# Reading a nanobody's interface with a GntR-type domain

## The starting design and how it sits

The target was the HTH gntR-type domain-containing protein from Terribacillus; GntR-family proteins are bacterial transcription regulators. The binder was a nanobody, a single antibody domain with three variable loops, CDR1 to CDR3. Every structure here, and every rise, fall or lack of change in binding, was computed, not measured at the bench. Residues are numbered sequentially along each chain.

Target sequence: MIEISIYKEVAEDIKRKIISGKYDPGQQLQSILSLAELYNVNKNTVQMALVNLREEELVITVRGKGNFVTDSIEKIELIKECEKRRRYEEFLRAMSKLGYNDKSIQAEIEVHLKRHG

Starting design: QVQLQESGGGLVQPGGSLRLSCAASGRTLSSSLMGWFRQAPGKGREFVASIWGDGSGTDYTDSVKGRFTISRDNAKNTMYLQMNNLKPEDTATYYCARVDYDPDDPYPDYRLHWGQGTQVTVSS

Folding the sequences together gives this model.
Amino acid sequence: MIEISIYKEVAEDIKRKIISGKYDPGQQLQSILSLAELYNVNKNTVQMALVNLREEELVITVRGKGNFVTDSIEKIELIKECEKRRRYEEFLRAMSKLGYNDKSIQAEIEVHLKRHG
Amino acid sequence: QVQLQESGGGLVQPGGSLRLSCAASGRTLSSSLMGWFRQAPGKGREFVASIWGDGSGTDYTDSVKGRFTISRDNAKNTMYLQMNNLKPEDTATYYCARVDYDPDDPYPDYRLHWGQGTQVTVSS
């Protein structure tokens, strides 16, 4: 079975932990073997995910010491804003496909938010 | 490749105004977040203002709200920061930044670009 999409899912989950603050800026990540166990994937899948994160400069490899989250707080915050907008636009597209317009979407959001207040 | 070049910095008295420009080279995706950061000597780089590539939203750090205005001219591929009522605490090197990504990619690769910086000094 081809695992190309699986490594992107692993990379995406690590990225979400970085931008949500579950992994701190500059933090050392678990070893490749530990990550493979955590995600229930083989070592090569984790290696491919880490290559993807290094190309995006969210992860830095220090030879002999391991893999680390970027210490660029600026990059993490800017990427978080981009992710927030992307998720918001995905939601709006999904609601539009169900026949909602902007006014009805606003009304639905207000109703759901009041359930906690 | 995207290259960013800031201009418009200088020396100004308190209460004065400056307009910073950030010209981008290379191709621009419609989905981009652009912004200004500043760094005073001995301090970290801090967020100042941001604007989306389609002009749809802006954000400002609290200390500049009402005094600074970010804008964008897409025809010139240029972002601006109008700084009014400048104060000594606004003294810093100002950097522009831009994040590009493909909004249709379910696993987008975010590409952050920085300019070289332009100095703003507010001093009597």
């Amino acid at each position: 079975m081809i695992e190309i999409s699986i490594y992107k899912e692993v990379a995406e989950d690590i990225k979400r932990k970085i931008i949500s603050g579950k992994y701190d800026p500059g933090q050392q990540l678990q070893s490749i073997l530990s990550l493979a166990e955590l995600y229930n994937v083989n070592k090569n899948t984790v290696q491919m995910a880490l290559v993807n994160l290094r190309e995006e400069e969210l992860v830095i490899t220090v030879r002999g010491k391991g893999n680390f989250v970027t210490d660029s707080i600026e990059k993490i915050e800017l990427i978080k804003e981009c992710e927030k907008r992307r998720r918001y636009e995905e939601f709006l597209r999904a609601m539009s496909k169900l026949g909602y317009n902007d006014k009805s979407i606003q009304a639905e959001i207000e109703v759901h938010l009041k359930r906690h207040g | 490749q995207v290259q960013l070049q800031e201009s418009g910095g200088g020396l100004v008295q308190p209460g004065g105004s400056l307009r910073l420009s950030c010209a981008a080279s290379g191709r621009t995706l419609s989905s981009s977040l652009m912004g200004w950061f500043r760094q005073a000597p001995g301090k970290g780089r801090e967020f100042v203002a941001s604007i989306w590539g389609d002009g749809s939203g802006t954000d400002y750090t609290d200390s500049v709200k009402g005094r600074f205005t970010i804008s964008r001219d897409n025809a010139k591929n240029t972002m601006y920061l109008q700084m009014n009522n400048l104060k000594p605490e606004d003294t810093a090197t100002y950097y522009c930044a831009r994040v590009d990504y493909d909004p249709d990619d379910p696993y987008p690769d975010y590409r952050l670009h920085w300019g070289q910086g332009t100095q703003v000094t507010v001093s009597s």

The binder lay across helical parts of the target, with CDR3 doing most of the work. Its Y110 packed on target K15, E56, I79, C82 and E83 and hydrogen-bonded to E83, while Y107 covered target K8, E9 and E12. From CDR2, W52 packed on target E81, C82 and R85, and D54 formed a salt bridge with R85. L33, V99 and framework residues F37, R45 and W114 lined the stretch from target E74 to C82. This was the first running best.

## CDR3 between target E56 and R86

The first design carried L112P. The binder's L112 had packed on target K75. In silico, L112P should not noticeably alter affinity for the target. P112 packed on target E56 and E57 instead, and binder R111 gained a salt bridge with target E55, but R45 and W114 lost their packing on target E74. These gains and losses may have offset each other. The starting design remained the running best.

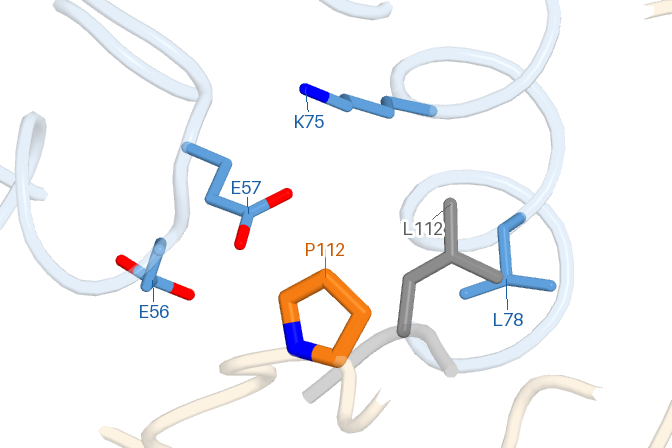
L112P, with the old side chain in gray, the new one in orange and target residues E56, E57, K75 and L78 in blue. Dashes in these pictures mark polar contacts in a single prediction; the text goes by what most predictions agree on, which may be fewer bonds.

The next design combined P103F+D105G+Y110D. P103 and D105 had only grazed target R86; Y110 held the broad contact described above. The way I see it, the combination is a large predicted loss for binding. The model gave no reliable placement, so new contacts could not be read. An acidic residue near target E56 and E83 plausibly hurt, but the three mutations were not separated. The running best stood.

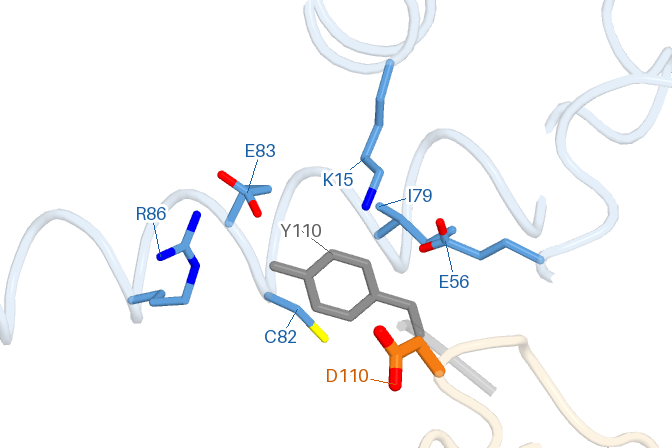
Y110D laid onto the earlier design's pose, with target residues K15, E56, I79, C82, E83 and R86.

Then came P103L+D109Y+Y110F. Binder D109 had sat near target E56, negative beside negative. With these mutations, the binder is expected to bind less tightly. L103 packed on target R86 and E89, and Y109 packed on E55 and E56 and hydrogen-bonded to the backbone of E55. F110 kept its predecessor's packing but lost the hydrogen bond to E83. That lost polar contact may have contributed, though the design could not isolate it. It was not carried forward.

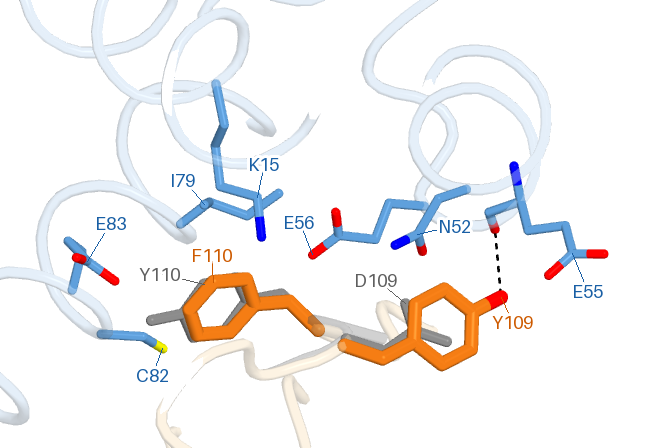
Y110F and D109Y, with target residues K15, N52, E55, E56, I79, C82 and E83.

Y101E+P103Y+P108Y followed. Y101 had packed on target C82, and P108 had packed on target R86 while its backbone hydrogen-bonded to K15. Mutant Y101E+P103Y+P108Y; the target binding was predicted to be greatly diminished. Again there was no dependable pose, so neither the contacts nor the separate effects could be resolved. The starting design still led.

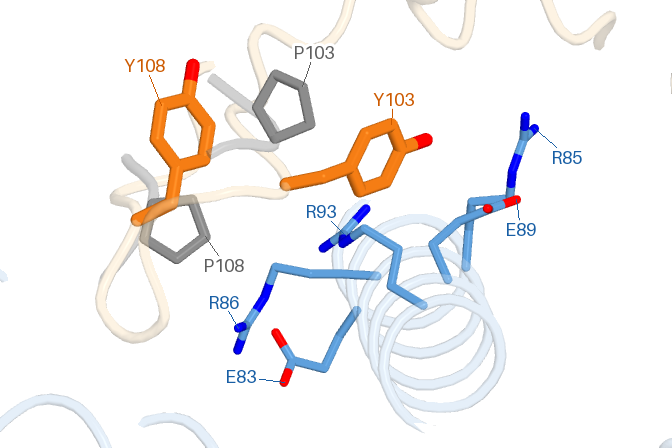
P108Y and P103Y, with target residues E83, R85, R86, E89 and R93.

P108K tested the same proline alone. With P108K in place, the target is predicted to be engaged worse than by the running best. K108 kept the old contacts and added a salt bridge with target E90, but its positive charge also sat near target R87. That repulsion may have outweighed the new attraction. Nearby, Y107 lost target E12 and L33 lost L78, even as binder D109 gained a salt bridge with target K8. The mutation was dropped.

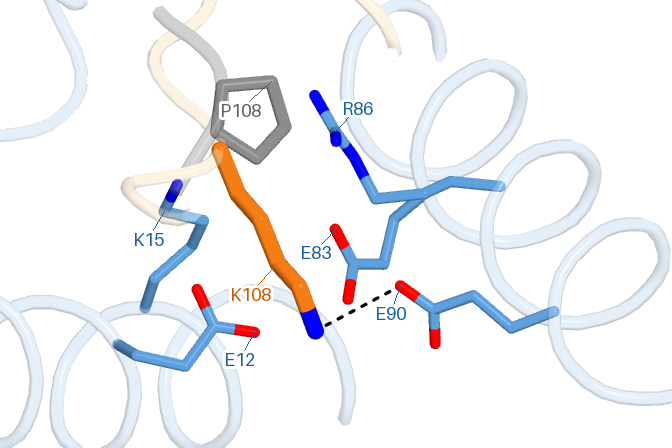
P108K, with target residues E12, K15, E83, R86 and E90.

D109H replaced the acid beside target E56. Note on D109H: predicted binding goes up. H109 packed on target N52 and E56 and hydrogen-bonded to N52. Removing a negative charge from beside a glutamate probably helped. D109H became the running best and was carried into what followed.

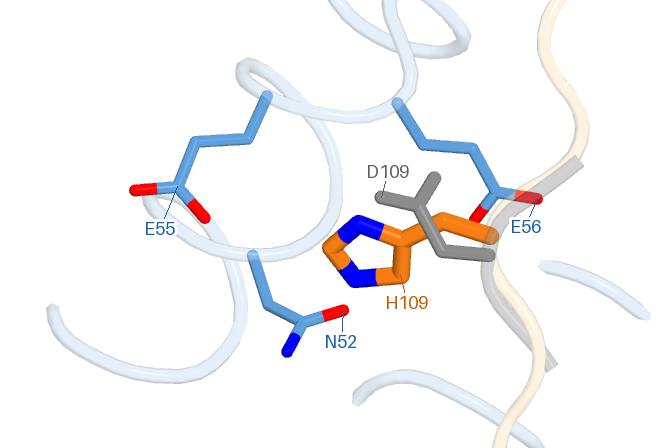
D109H, with target residues N52, E55 and E56.

## The Y110 contact and its surroundings

Y110L changed a residue that, in the new running best, packed on target E56, I79, C82 and E83 and hydrogen-bonded to E83. In silico, Y110L should lower affinity for the target by a large margin. L110 kept its backbone hydrogen bond to E56 and packing on E56 and I79, but lost C82 and both contacts with E83. Leucine has neither an aromatic ring nor a polar group, which probably explains much of the loss. The D109H design was kept.

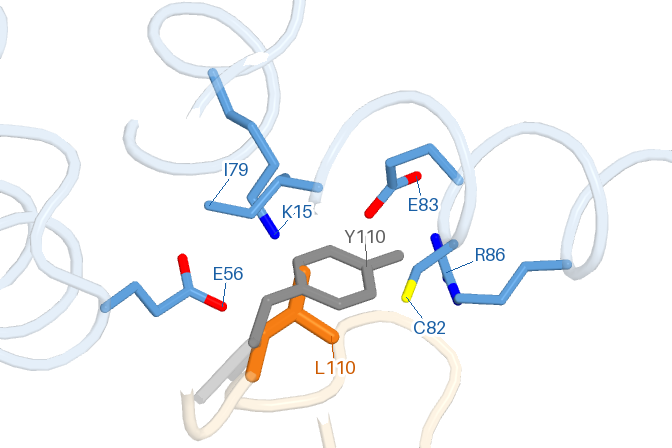
Y110L, with target residues K15, E56, I79, C82, E83 and R86.

Y101F removed only a hydroxyl from a tyrosine packed on target C82 and R86. The way I see it, Y101F is a predicted non-event for binding. F101 packed on the same two residues, suggesting that the ring mattered more here than the hydroxyl. The running best was unchanged.

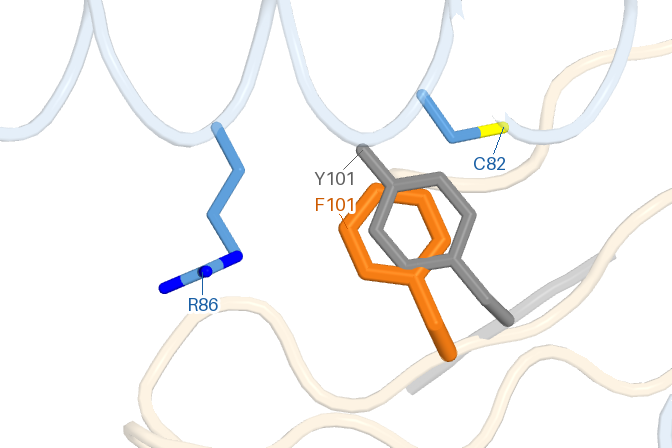
Y101F, with target residues C82 and R86.

D54V+P108Y+Y110I touched three contacts at once: the D54 salt bridge with target R85, the P108 contacts with K15 and R86, and the broad Y110 contact. With these mutations, the binder is expected to bind far less tightly. No trustworthy pose emerged. Valine cannot form a salt bridge and isoleucine has no aromatic ring, so either change could have contributed. The running best held.

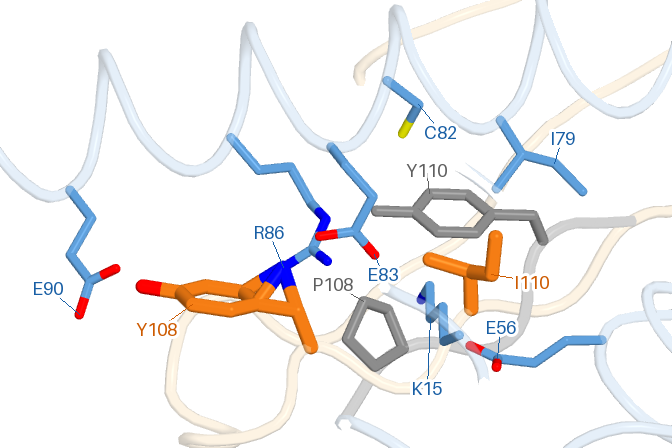
Y110I and P108Y, with target residues K15, E56, I79, C82, E83, R86 and E90.

Y107K+P108I+L112F altered Y107, which packed on target K8, E9 and E12, along with P108 and L112, the latter now packed on K75 and L78. Mutant Y107K+P108I+L112F; the target binding was predicted to be strongly diminished. K107 turned to a salt bridge with target E55 and gave up all three former partners. I108 kept R86 but lost the backbone hydrogen bond to K15. F112 spread over target E57, K75, L78 and I79. Losing tyrosine's broad contact may have cost more than the added packing returned, but no single mutation can be blamed. None was kept.

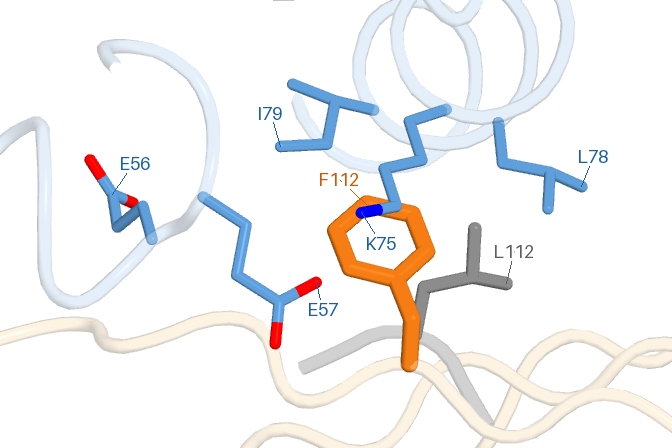
L112F, with target residues E56, E57, K75, L78 and I79.

## CDR2 and the edges of CDR3

D54N made the CDR2 acid neutral. D54 had formed a salt bridge with target R85. With D54N in place, the target is predicted to be engaged about as well as by the running best. N54 made only marginal contact with R85, so the salt bridge seemed to contribute little on its own. The aspartate stayed.

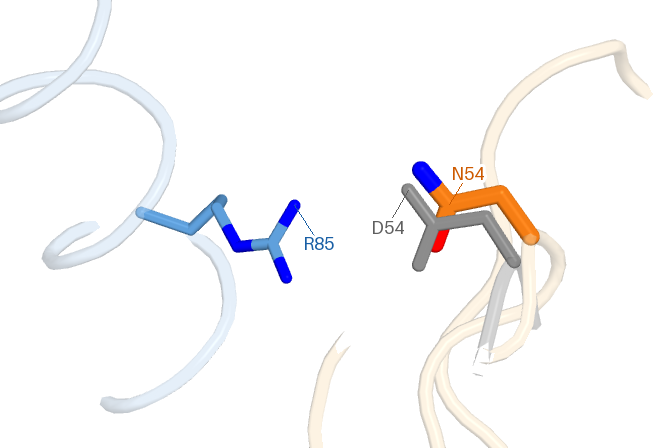
D54N, with target residue R85.

G57E+P103A+L112T joined two positions without steady target contact, G57 and P103, to L112, which packed on target K75 and L78. Note on G57E+P103A+L112T: predicted binding goes up. E57 and A103 still made no steady contact; T112 kept K75 but gave up L78, which W114 now reached. These small shifts do not clearly explain the gain, and the credit cannot be divided. All three mutations joined D109H in the new running best.

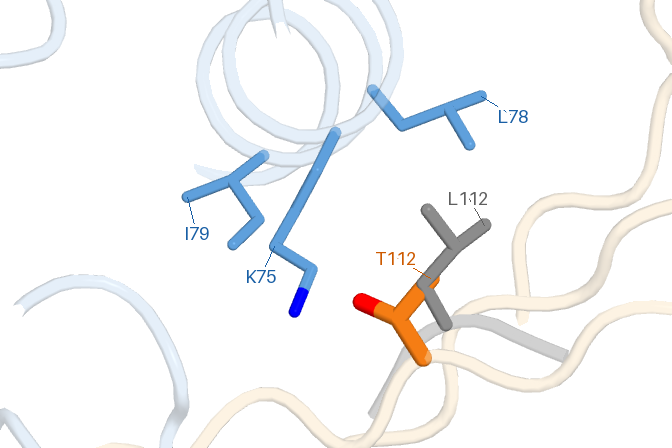
L112T, with target residues K75, L78 and I79.

P106Y changed a proline whose backbone hydrogen-bonded to target R86. In silico, P106Y should not noticeably alter affinity for the target. Y106 packed on target I2 and I4 but lost that hydrogen bond. Y107 gained a hydrogen bond to the backbone of target S5, while H109 lost one to the backbone of E56 and W114 lost L78. The new packing may simply have paid for the losses. P106Y was not adopted.

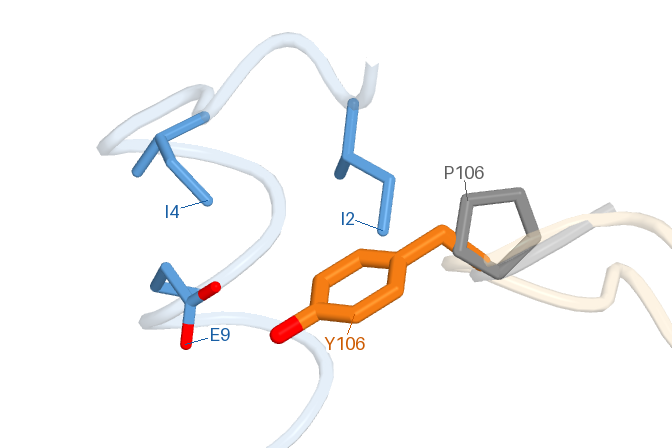
P106Y, with target residues I2, I4 and E9.

## The CDR3 stretch facing target E12, K15 and R86

G53D+P106Y+P108S returned to that tyrosine in company. G53 had no steady contact, P106 had its backbone hydrogen bond to R86, and P108 had its contacts with K15 and R86. The way I see it, the combination is a predicted gain for binding. Y106 packed on target I2 and kept the backbone hydrogen bond. S108 packed on R86 and hydrogen-bonded to target E12 and K15 through both backbone and side chain; D53 only brushed R85. A small polar serine plausibly suits this charged patch, though its share was not isolated. All three mutations entered the running best.

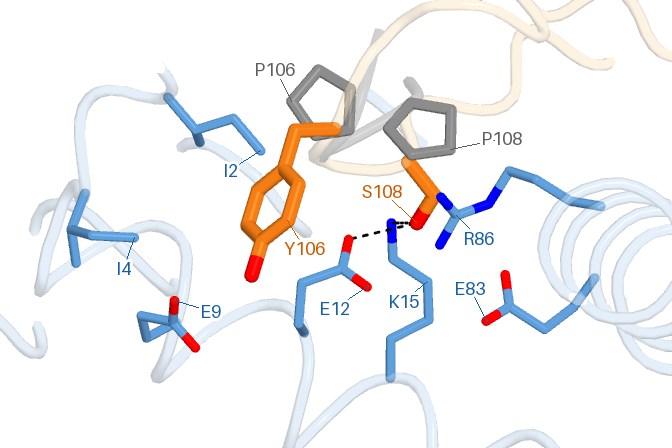
P108S and P106Y, with target residues I2, I4, E9, E12, K15, E83 and R86.

Y110V was tried next. Y110 now packed on target K15, I79, C82 and E83, and its side chain hydrogen-bonded to E83 and R86. With Y110V, the binder is expected to bind far less tightly. V110 kept the backbone hydrogen bond to E56 and packing on I79 and C82, but lost K15, E83 and R86. Valine is probably too small and too nonpolar to replace tyrosine here. The running best remained.

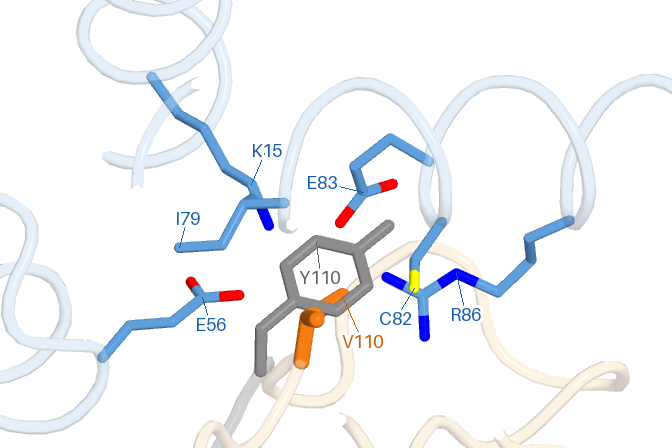
Y110V, with target residues K15, E56, I79, C82, E83 and R86.

W52E+Y106Q+S108K changed W52, packed on target E81, C82 and R85, together with the recently added Y106 and S108. Mutant W52E+Y106Q+S108K; the target binding was predicted to be greatly diminished. E52 formed a salt bridge with target R85 but lost E81 and C82 and sat near E89, another acid. Q106 made no steady contact, and K108 lost its side-chain hydrogen bonds and sat near R86. Both new charges faced like charges, a plausible part of the loss. The design was set aside.

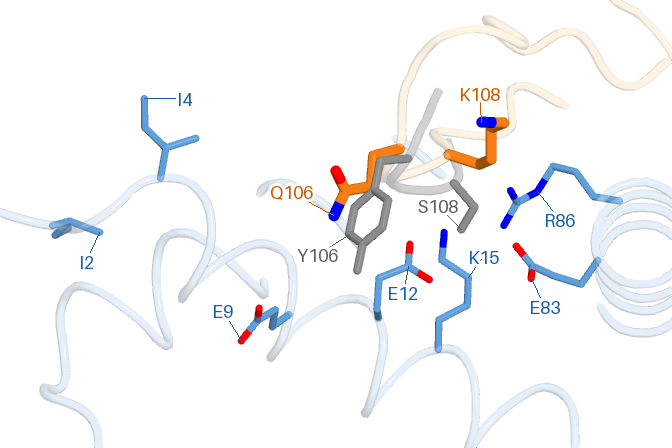
S108K and Y106Q, with target residues I2, I4, E9, E12, K15, E83 and R86.

S56D+Y107N+Y110Q altered S56, hydrogen-bonded to target R85; Y107, which packed on S5, K8, E9 and E12 and hydrogen-bonded to E9 and the backbone of S5; and Y110. With these mutations in place, the target is predicted to be engaged far worse than by the running best. No reliable pose was available. Replacing two aromatic rings with smaller polar side chains probably contributed, but the mutations were not separated.

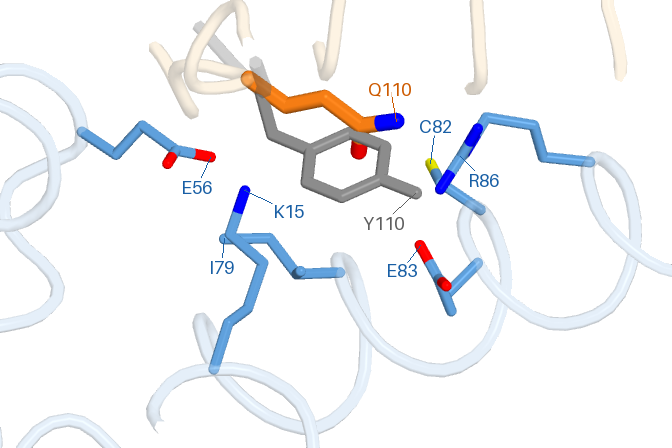
Y110Q laid onto the earlier design's pose, with target residues K15, E56, I79, C82, E83 and R86.

The overall best was therefore the design completed by G53D+P106Y+P108S, which also carried D109H and G57E+P103A+L112T. It was predicted to bind far better than the starting design.

Final design: QVQLQESGGGLVQPGGSLRLSCAASGRTLSSSLMGWFRQAPGKGREFVASIWDDGSETDYTDSVKGRFTISRDNAKNTMYLQMNNLKPEDTATYYCARVDYDADDYYSHYRTHWGQGTQVTVSS

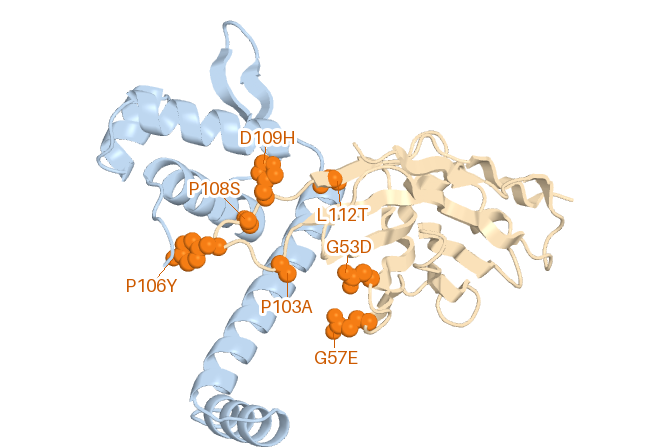
The whole final complex, with the target in pale blue, the binder in pale orange and side chains that differ from the start as orange spheres.

## What this target wants from a binder

The predictions favored tyrosine at 110 above all. Leucine and valine each caused a large predicted loss alone, and every combination that replaced Y110 also fared worse. The position appears to need an aromatic ring that can also make polar contacts with target E83. Y107 seems to want similar breadth across target K8, E9 and E12, although its replacements were tested only in combinations. At 101, an aromatic ring sufficed.

Near target E56, the predictions favored histidine over aspartate at 109. At 108, serine appeared in a gain and lysine lost alone, so a small polar residue looks safer than added positive charge near target R86 and R87. Tyrosine at 106 was neutral alone but present in a gain.

Position 112 tolerated proline, and threonine there came with a gain of uncertain origin. In CDR2, D54's salt bridge looked dispensable, while W52 is best kept with caution, since its loss was tested only alongside others. L33, F37, V99 and W114 supplied nonpolar packing around target L78 but were never varied, so their importance remains an inference.